Biochemist: Which surface of the target, a bacterial DUF6970 domain-containing protein, does this nanobody cover? Here are the sequences, each numbered sequentially, with no antibody numbering scheme.

Target: MPDEPDAQPAAVSDEWLTNLVQQLRQEDPANPPAKIYRYKYKEQTVYYLTSRCCDIPGKLFDVNGEVICEPDGSITGEGDGKCADFFKERTNETLIWEDKREQ

Starting nanobody: EVQLQASGGGLVQAGGSLRLSCAASGSISNIQYRAWYRQSPGKERELVAKSLFDDTVYADSVKGRFTISNDAAKNTVDLQMNSLKPEDTAVYYCNASKLIVENDDLKRKEVWGQGTQVTVSS

Folding the sequences together gives this model.
């Protein structure tokens, strides 16, 4: 296929995810290494960036890259409380990317 | 490697219906979206319908007449085309975008199927 698609409504941006990975790769490697997974949660596709040392919370994103909640991590380890059922209710786990750089 | 096969094209009278199907084979993990495009002779290719997981987008010219759907069991994305008009005559192409890890970076790759001809007679 020779050409890019013609102009159309951009209903959903998916560039945010590759940009997030580029940002993470520009930071020092985290401990444990950062990972991004995809899940189905509450009938929606979501992305989860794992929590990391020290006090860096995990983040749950919708398909547009908007943060839904912080399901775990931070000082308490329990996240922000906005999606307490995430770890129980998530399905269809798919590893999208993990940081394999050594510290 | 993901490969796409589009099928279901043909000749139909105006007002008729046709269902296109795009089957994926090979590794299909990390598909971001699946879409249908069309191209009429002498014109640029245009988006017809796009399915990003649970969200859909349609070109204004086909809203209410065309429906994109995913069949996870068959690993297909289908395009139901109703109330067809001569202006819908085109080669229809299916396309998918997937994410891959390359050199520890996350990259997007698009994959295209071969086209299927749809001809709507007046």
């Amino acid at each position: 296929m020779p050409d890019e698609p013609d102009a159309q409504p951009a209903a959903v941006s998916d560039e945010w995810l590759t940009n997030l990975v580029q940002q993470l790769r520009q930071e020092d490697p985290a401990n444990p290494p950062a990972k991004i997974y995809r899940y189905k949660y509450k009938e929606q596709t979501v992305y989860y960036l794992t929590s990391r040392c020290c006090d860096i919370p995990g983040k749950l994103f919708d398909v547009n890259g908007e943060v839904i909640c912080e399901p775990d991590g931070s000082i308490t380890g329990e996240g922000d409380g906005k999606c307490a059922d995430f770890f129980k209710e998530r399905t269809n786990e798919t590893l999208i990317w993990e940081d394999k750089r050594e510290q | 490697e993901v490969q796409l096969q589009a099928s279901g094209g043909g000749l139909v009278q105006a007002g008729g219906s046709l269902r296109l199907s795009c089957a994926a084979s090979g590794s299909i993990s990390n598909i971001q979206y699946r879409a249908w495009y069309r191209q009429s002779p002498g014109k640029e290719r245009e988006l017809v319908a796009k399915s990003l997981f649970d969200d859909t987008v349609y070109a204004d010219s086909v809203k209410g007449r065309f429906t994109i759907s995913n069949d996870a069991a068959k690993n297909t994305v289908d395009l139901q085309m109703n109330s067809l008009k001569p202006e819908d005559t085109a080669v229809y192409y299916c396309n998918a975008s997937k994410l891959i890890v390359e050199n520890d970076d996350l990259k997007r790759k698009e994959v295209w199927g071969q086209g299927t001809q749809v001809t709507v007679s007046s």

Structural biologist: It covers a helical stretch of the target from Asp14 to Arg25, neighboring strands bearing Arg38, Lys40, Thr45, Tyr47, Ile96 and Trp97, and the N-terminal tail. All the structures are computed, and every effect on binding is inferred from them rather than measured.

Biochemist: Does binding get worse or better with Asp105→Pro, in the binder's CDR3?

Structural biologist: Much worse, most likely. Asp105 lies against the target's Arg25 and forms a salt bridge with it, whereas the mutant has no reliable placement. Proline removes the charge and constrains the backbone, and either could be responsible.

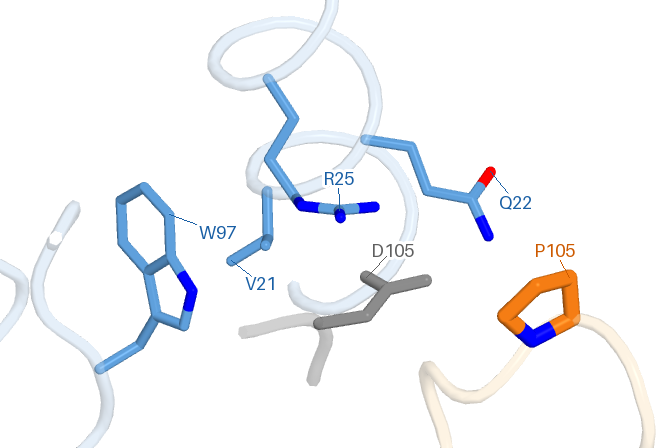
Asp105→Pro overlaid on the earlier pose near target Gln22, Arg25 and Trp97, with the old side chain gray, the new one orange and target residues blue. These views use one predicted model apiece and draw its polar contacts as dashes; some don't hold up in repeat predictions, and the text doesn't count them.

Biochemist: Is Asn103→Tyr, in the same loop, harmful or helpful?

Structural biologist: Harmful, the prediction suggests. Asn103 only grazes the target's Arg25. Tyrosine finds no lasting partner and the binder shifts, but so small a lost contact hardly explains the decline.

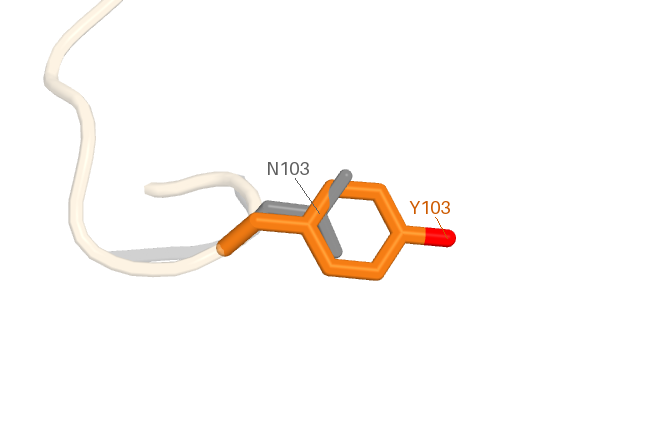
Asn103→Tyr, with no target residue near enough to draw.

Biochemist: What is the expected outcome of Asn30→Tyr in CDR1?

Structural biologist: Probably greatly diminished binding. Asn30 has no stable contact with the target, yet the tyrosine mutant cannot be placed with confidence. The contacts offer no explanation.

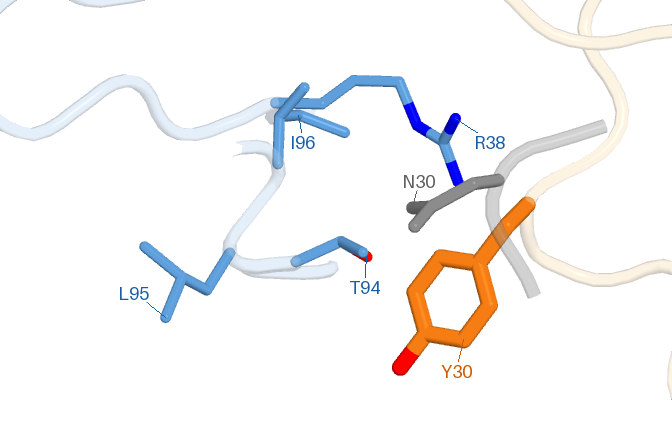
Asn30→Tyr overlaid on the earlier pose near target Arg38, Thr94, Leu95 and Ile96.

Biochemist: Your verdict on Asp104→Tyr in CDR3: tighter, looser or the same?

Structural biologist: Looser, as modelled. Both residues make backbone hydrogen bonds to the target's Arg25 and Trp97, and tyrosine also leans on its Lys100. However, the binder's Leu106 loses contact with that tryptophan, so the ring may gain a peripheral contact at the cost of a more valuable one.

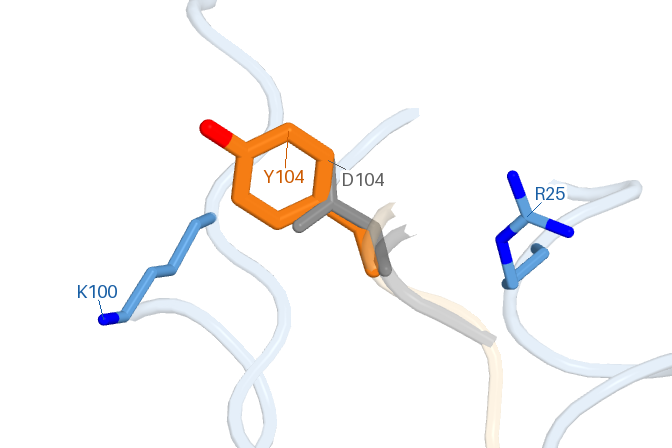
Asp104→Tyr beside target Arg25 and Lys100.

Biochemist: How does Leu106→Met, also in CDR3, change affinity?

Structural biologist: It probably lowers it sharply. Leu106 nestles among the target's Leu17, Thr18, Val21, Ile96 and Trp97, a largely hydrophobic pocket. Methionine is hydrophobic too, but gives no dependable pose. I infer that the pocket suits leucine's compact branched shape better than a longer, flexible chain.

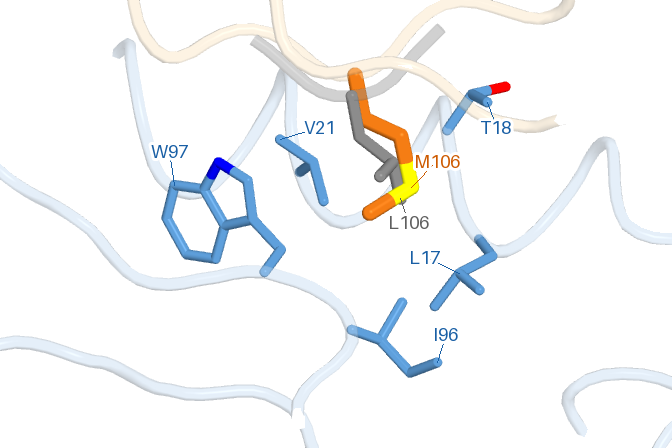
Leu106→Met among target Leu17, Thr18, Val21, Ile96 and Trp97.

Biochemist: Is binding worse or better with Ile31→Tyr/Gln32→Ser/Ser97→Asn/Leu106→Met, across CDR1 and CDR3?

Structural biologist: Far worse, most likely, with no trustworthy pose. Beforehand, the binder's Gln32 hydrogen-bonds to target Tyr47, while its Ile31 and Ser97 only brush target Arg38 and Asp14, respectively. The methionine does comparable damage alone, so we learn little about the other three substitutions.

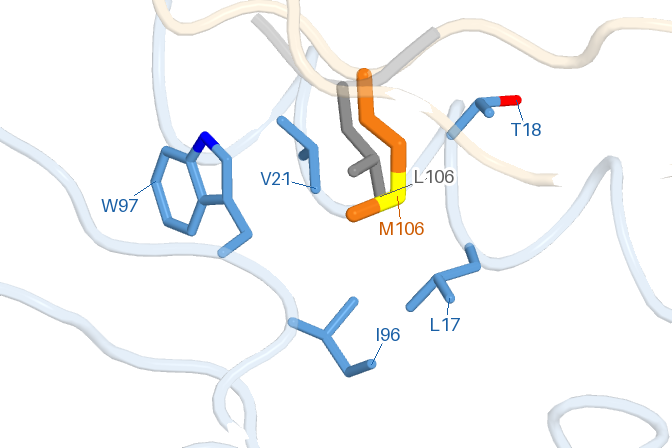
Leu106→Met in the combined mutant, among target Leu17, Thr18, Val21, Ile96 and Trp97.

Biochemist: Is Leu52→Val in CDR2 harmful or helpful?

Structural biologist: Helpful, by prediction, and it replaces the starting design as the running best. Leucine rests on the target's Val12, whereas valine meets its Val63 as the binder shifts. The binder's Lys50 gains a salt bridge to target Asp14 and a hydrogen bond to Asn64, and its Asp55 reaches target Gln44. The shorter side chain seems to let CDR2 settle differently while keeping a hydrophobic contact.

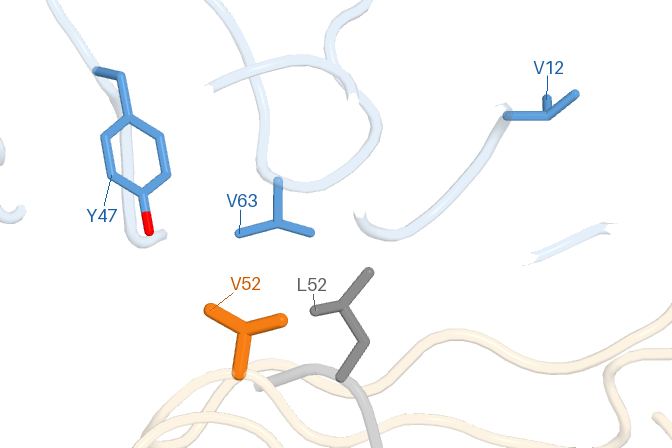
Leu52→Val with target Val12, Tyr47 and Val63.

Biochemist: What do you expect from Leu106→Pro in CDR3?

Structural biologist: Probably much weaker binding, and the mutant has no convincing placement. Proline's short ring is unlikely to reach as leucine does toward the target's Leu17, Val21 and Trp97, and it may also distort the loop.

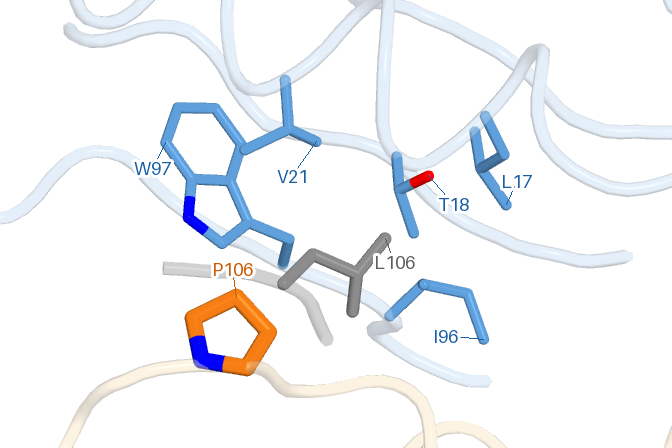
Leu106→Pro overlaid on the earlier pose among target Leu17, Thr18, Val21, Ile96 and Trp97.

Biochemist: Tighter, looser or the same for Phe53→Thr/Asp54→Gly/Asp105→Glu/Leu106→Ala, in CDR2 and CDR3?

Structural biologist: Far looser in the prediction, which settles on no pose. In the running best, Phe53 lies against target Arg38, Asp54 skims target Lys40, Asp105 pairs with target Arg25, and Leu106 fills the pocket. Glutamate keeps the charge, but threonine and alanine give up considerable nonpolar surface. That is a plausible cause, though no substitution is isolated.

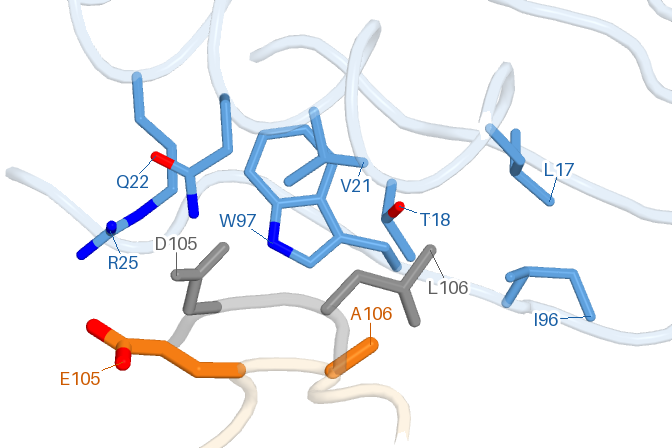
Leu106→Ala and Asp105→Glu overlaid on the earlier pose near target Leu17, Val21, Arg25 and Trp97.

Biochemist: What does Val52→Gln in CDR2 do to affinity?

Structural biologist: It probably lowers it. Glutamine leaves the target's Val63 and only grazes its Val12. The binder moves, losing the Lys50 and Asp55 contacts that arrived with valine. Its Gln32 gains hydrogen bonds to target Arg38 and Tyr47, and its Arg108 a salt bridge to target Asp14, apparently without compensating. Like leucine, glutamine may be too long here.

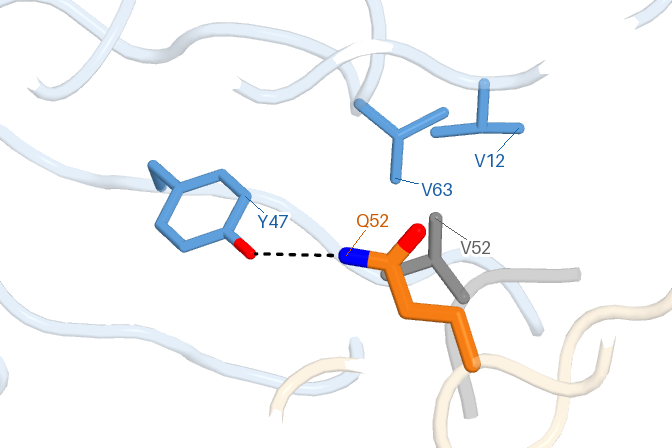
Val52→Gln with target Val12, Tyr47 and Val63.

Biochemist: Does binding get worse or better with Lys50→Asn, also in CDR2?

Structural biologist: Worse, most likely. Lysine bonds to the target's Asp14 and Asn64, while the shorter, neutral asparagine merely brushes its Ala11 and Val12. In the shifted pose, the binder's Leu99 touches that aspartate and its Arg108 trades a hydrogen bond to the aspartate's backbone for a salt bridge. Even so, lysine's reach and charge seem preferable.

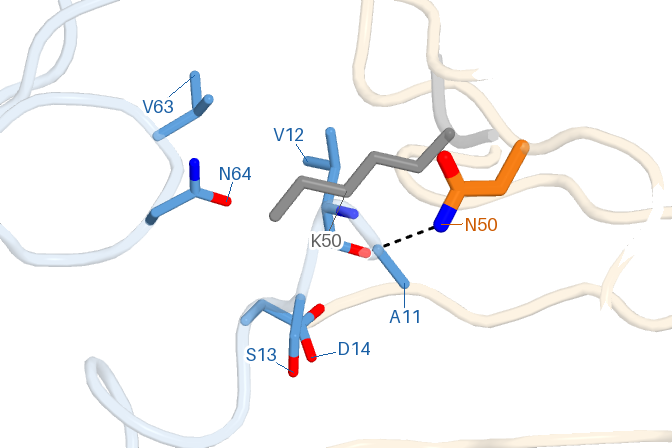
Lys50→Asn near target Ala11, Val12, Asp14 and Asn64.

Biochemist: Is Val52→Tyr/Asp55→Tyr/Asp104→Glu/Arg108→Gly, in CDR2 and CDR3, harmful or helpful?

Structural biologist: Very harmful, it appears, with no reliable predicted pose. The binder's Val52 and Asp55 normally share target Val63, and Asp55 also meets target Gln44 and hydrogen-bonds to Thr45. Two tyrosines could crowd that surface. But glycine also removes Arg108's bond to the backbone of target Asp14, and glutamate alters a residue whose backbone holds target Arg25 and Trp97, so the cause is unresolved.

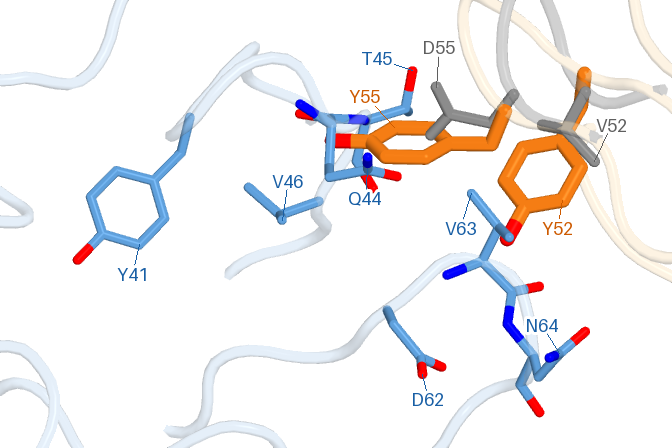
Asp55→Tyr and Val52→Tyr overlaid on the earlier pose near target Gln44, Thr45 and Val63.

Biochemist: What is the expected outcome of Leu106→Phe in CDR3?

Structural biologist: Probably a severe loss of binding. Leucine's fit between the target's helix and its Ile96 and Trp97 gives way to an uncertain placement. The rigid ring may be too bulky. Together with methionine and proline, it suggests that shape matters here beyond hydrophobicity.

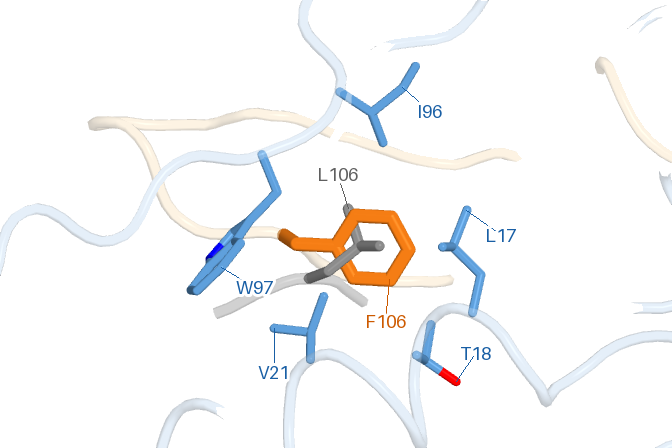
Leu106→Phe overlaid on the earlier pose among target Leu17, Thr18, Val21, Ile96 and Trp97.

Biochemist: Your verdict on Asp54→Val in CDR2: tighter, looser or the same?

Structural biologist: Tighter, as modelled, so it becomes the running best. Aspartate, salt-bridged to the target's Lys40 in the starting design, hardly reaches it by now. Valine sits against target Lys40, Gln44 and Thr45 and makes a backbone hydrogen bond to the threonine. As the pose adjusts, the binder's Val52 forms a similar bond and its Phe53 gains target Lys40 and Asn92, though its Lys50 and Val57 lose target Asn64. Valine favors an extended backbone, which may help CDR2 lie along this strand.

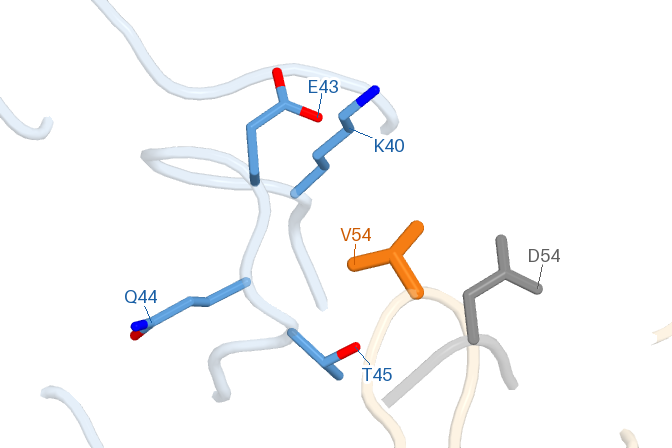
Asp54→Val with target Lys40, Glu43, Gln44 and Thr45.

Biochemist: How does Ile31→Gln/Tyr33→Trp/Asp104→Glu/Leu106→Thr, in CDR1 and CDR3, change affinity?

Structural biologist: It probably lowers it greatly, and no clear pose emerges. The binder's Ile31 and Tyr33 have only glancing contacts, with target Arg38 and Asp14, while its Asp104 bonds through the backbone. I suspect the small, polar threonine in the hydrophobic pocket, but it is not tested alone.

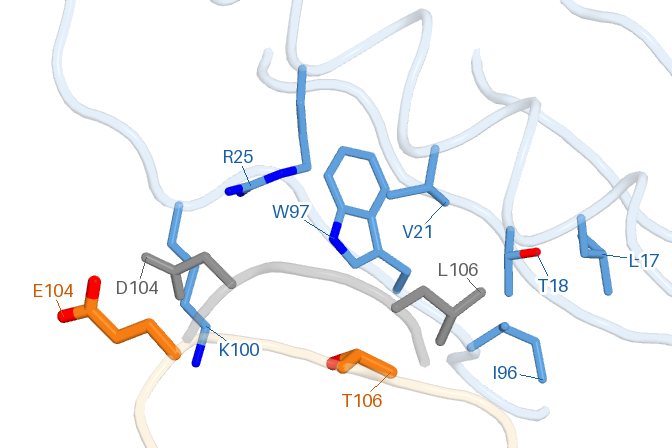
Leu106→Thr and Asp104→Glu overlaid on the earlier pose near target Leu17, Val21, Arg25 and Trp97.

Biochemist: Is binding worse or better with Tyr33→Lys/Val54→Gln/Leu99→Thr/Arg108→Ser, spanning all three CDRs?

Structural biologist: Much worse, most likely, without a credible placement. The mutant gives up Val54, which fits the target's strand, and Arg108, which now holds target Asp14 and forms a salt bridge with Glu15. The binder's Tyr33 and Leu99 make only light contacts. The first two losses look costlier, but their effects cannot be separated.

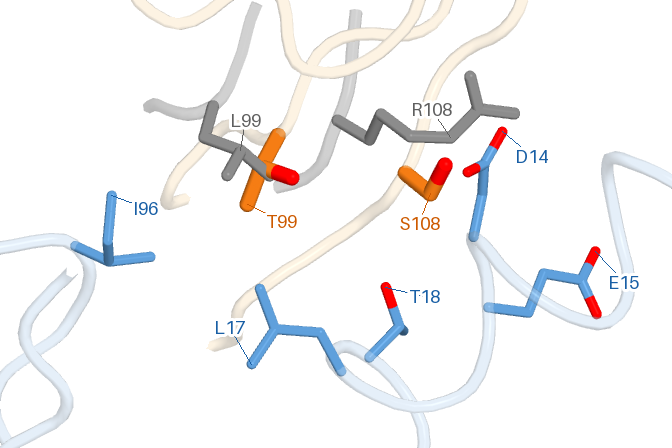
Arg108→Ser and Leu99→Thr near target Asp14, Glu15, Leu17, Thr18 and Ile96.

Biochemist: Is Gln32→Leu/Asp55→Thr/Asn103→Tyr/Lys107→Tyr, again spanning all three CDRs, harmful or helpful?

Structural biologist: Helpful, the prediction suggests, and all four carry into the running best. Thr55 keeps aspartate's hydrogen bonds to target Thr45 and its contact with Val63, and adds a hydrogen bond to Gln44. The other three positions remain at the fringe. The binder's Asp104 gains a salt bridge to target Arg25 and contact with Arg101, although it also approaches the like-charged Asp99. No single substitution earns the credit, and Asn103→Tyr is unfavorable alone in the starting design, so context may matter.

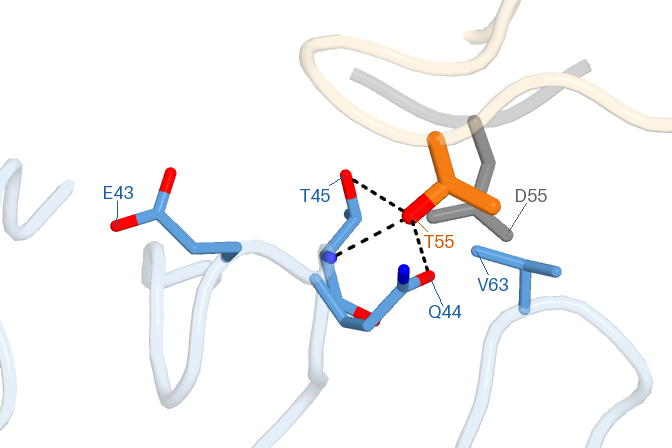
Asp55→Thr with target Glu43, Gln44, Thr45 and Val63.

Biochemist: What is the expected outcome of Phe53→Ile in CDR2?

Structural biologist: Probably greatly diminished binding. Isoleucine retains the target's Arg38, Thr45 and Asn92 but loses its Lys40. The binder shifts toward that arginine, and its Lys50, Val52 and Thr55 lose their links to target Asp14, Val63 and Gln44, respectively. A broad aromatic face, well suited to arginine and lysine side chains, may keep CDR2 in position.

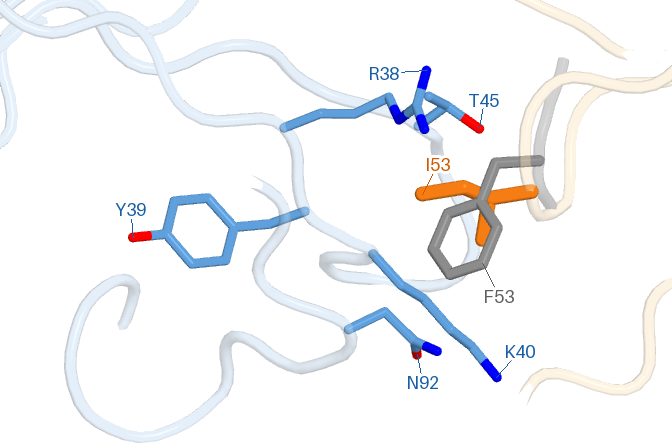
Phe53→Ile with target Arg38, Tyr39, Lys40, Thr45 and Asn92.

Biochemist: Which design comes out best overall?

Structural biologist: The one carrying Gln32→Leu/Leu52→Val/Asp54→Val/Asp55→Thr/Asn103→Tyr/Lys107→Tyr. It is predicted to bind far better than the starting nanobody, with a confidently modelled interface.

Its sequence: EVQLQASGGGLVQAGGSLRLSCAASGSISNILYRAWYRQSPGKERELVAKSVFVTTVYADSVKGRFTISNDAAKNTVDLQMNSLKPEDTAVYYCNASKLIVEYDDLYRKEVWGQGTQVTVSS

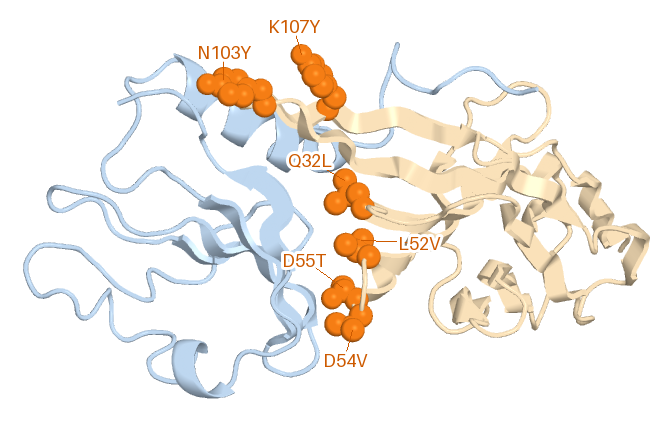
The whole final complex, with the target pale blue, the binder pale orange and side chains that differ from the start as orange spheres.

Biochemist: What does this target want from a binder?

Structural biologist: In CDR3, the predictions favor leucine at 106 for the pocket around target Leu17, Val21 and Trp97, with aspartates at 104 and 105 facing target Arg25. They also retain Arg108 beside target Asp14 and Glu15, though it is never changed alone.

In CDR2, they favor a long positive side chain at 50 for target Asp14, compact valines at 52 and 54, an aromatic ring at 53 against target Arg38 and Lys40, and a small hydrogen-bonding residue at 55, apparently threonine, along target Gln44 and Thr45.

They disfavor replacing the binder's Leu106, even conservatively, as well as proline at 105, longer side chains at 52, tyrosine at 30 or 104, and giving up the charge at 50 or the ring at 53.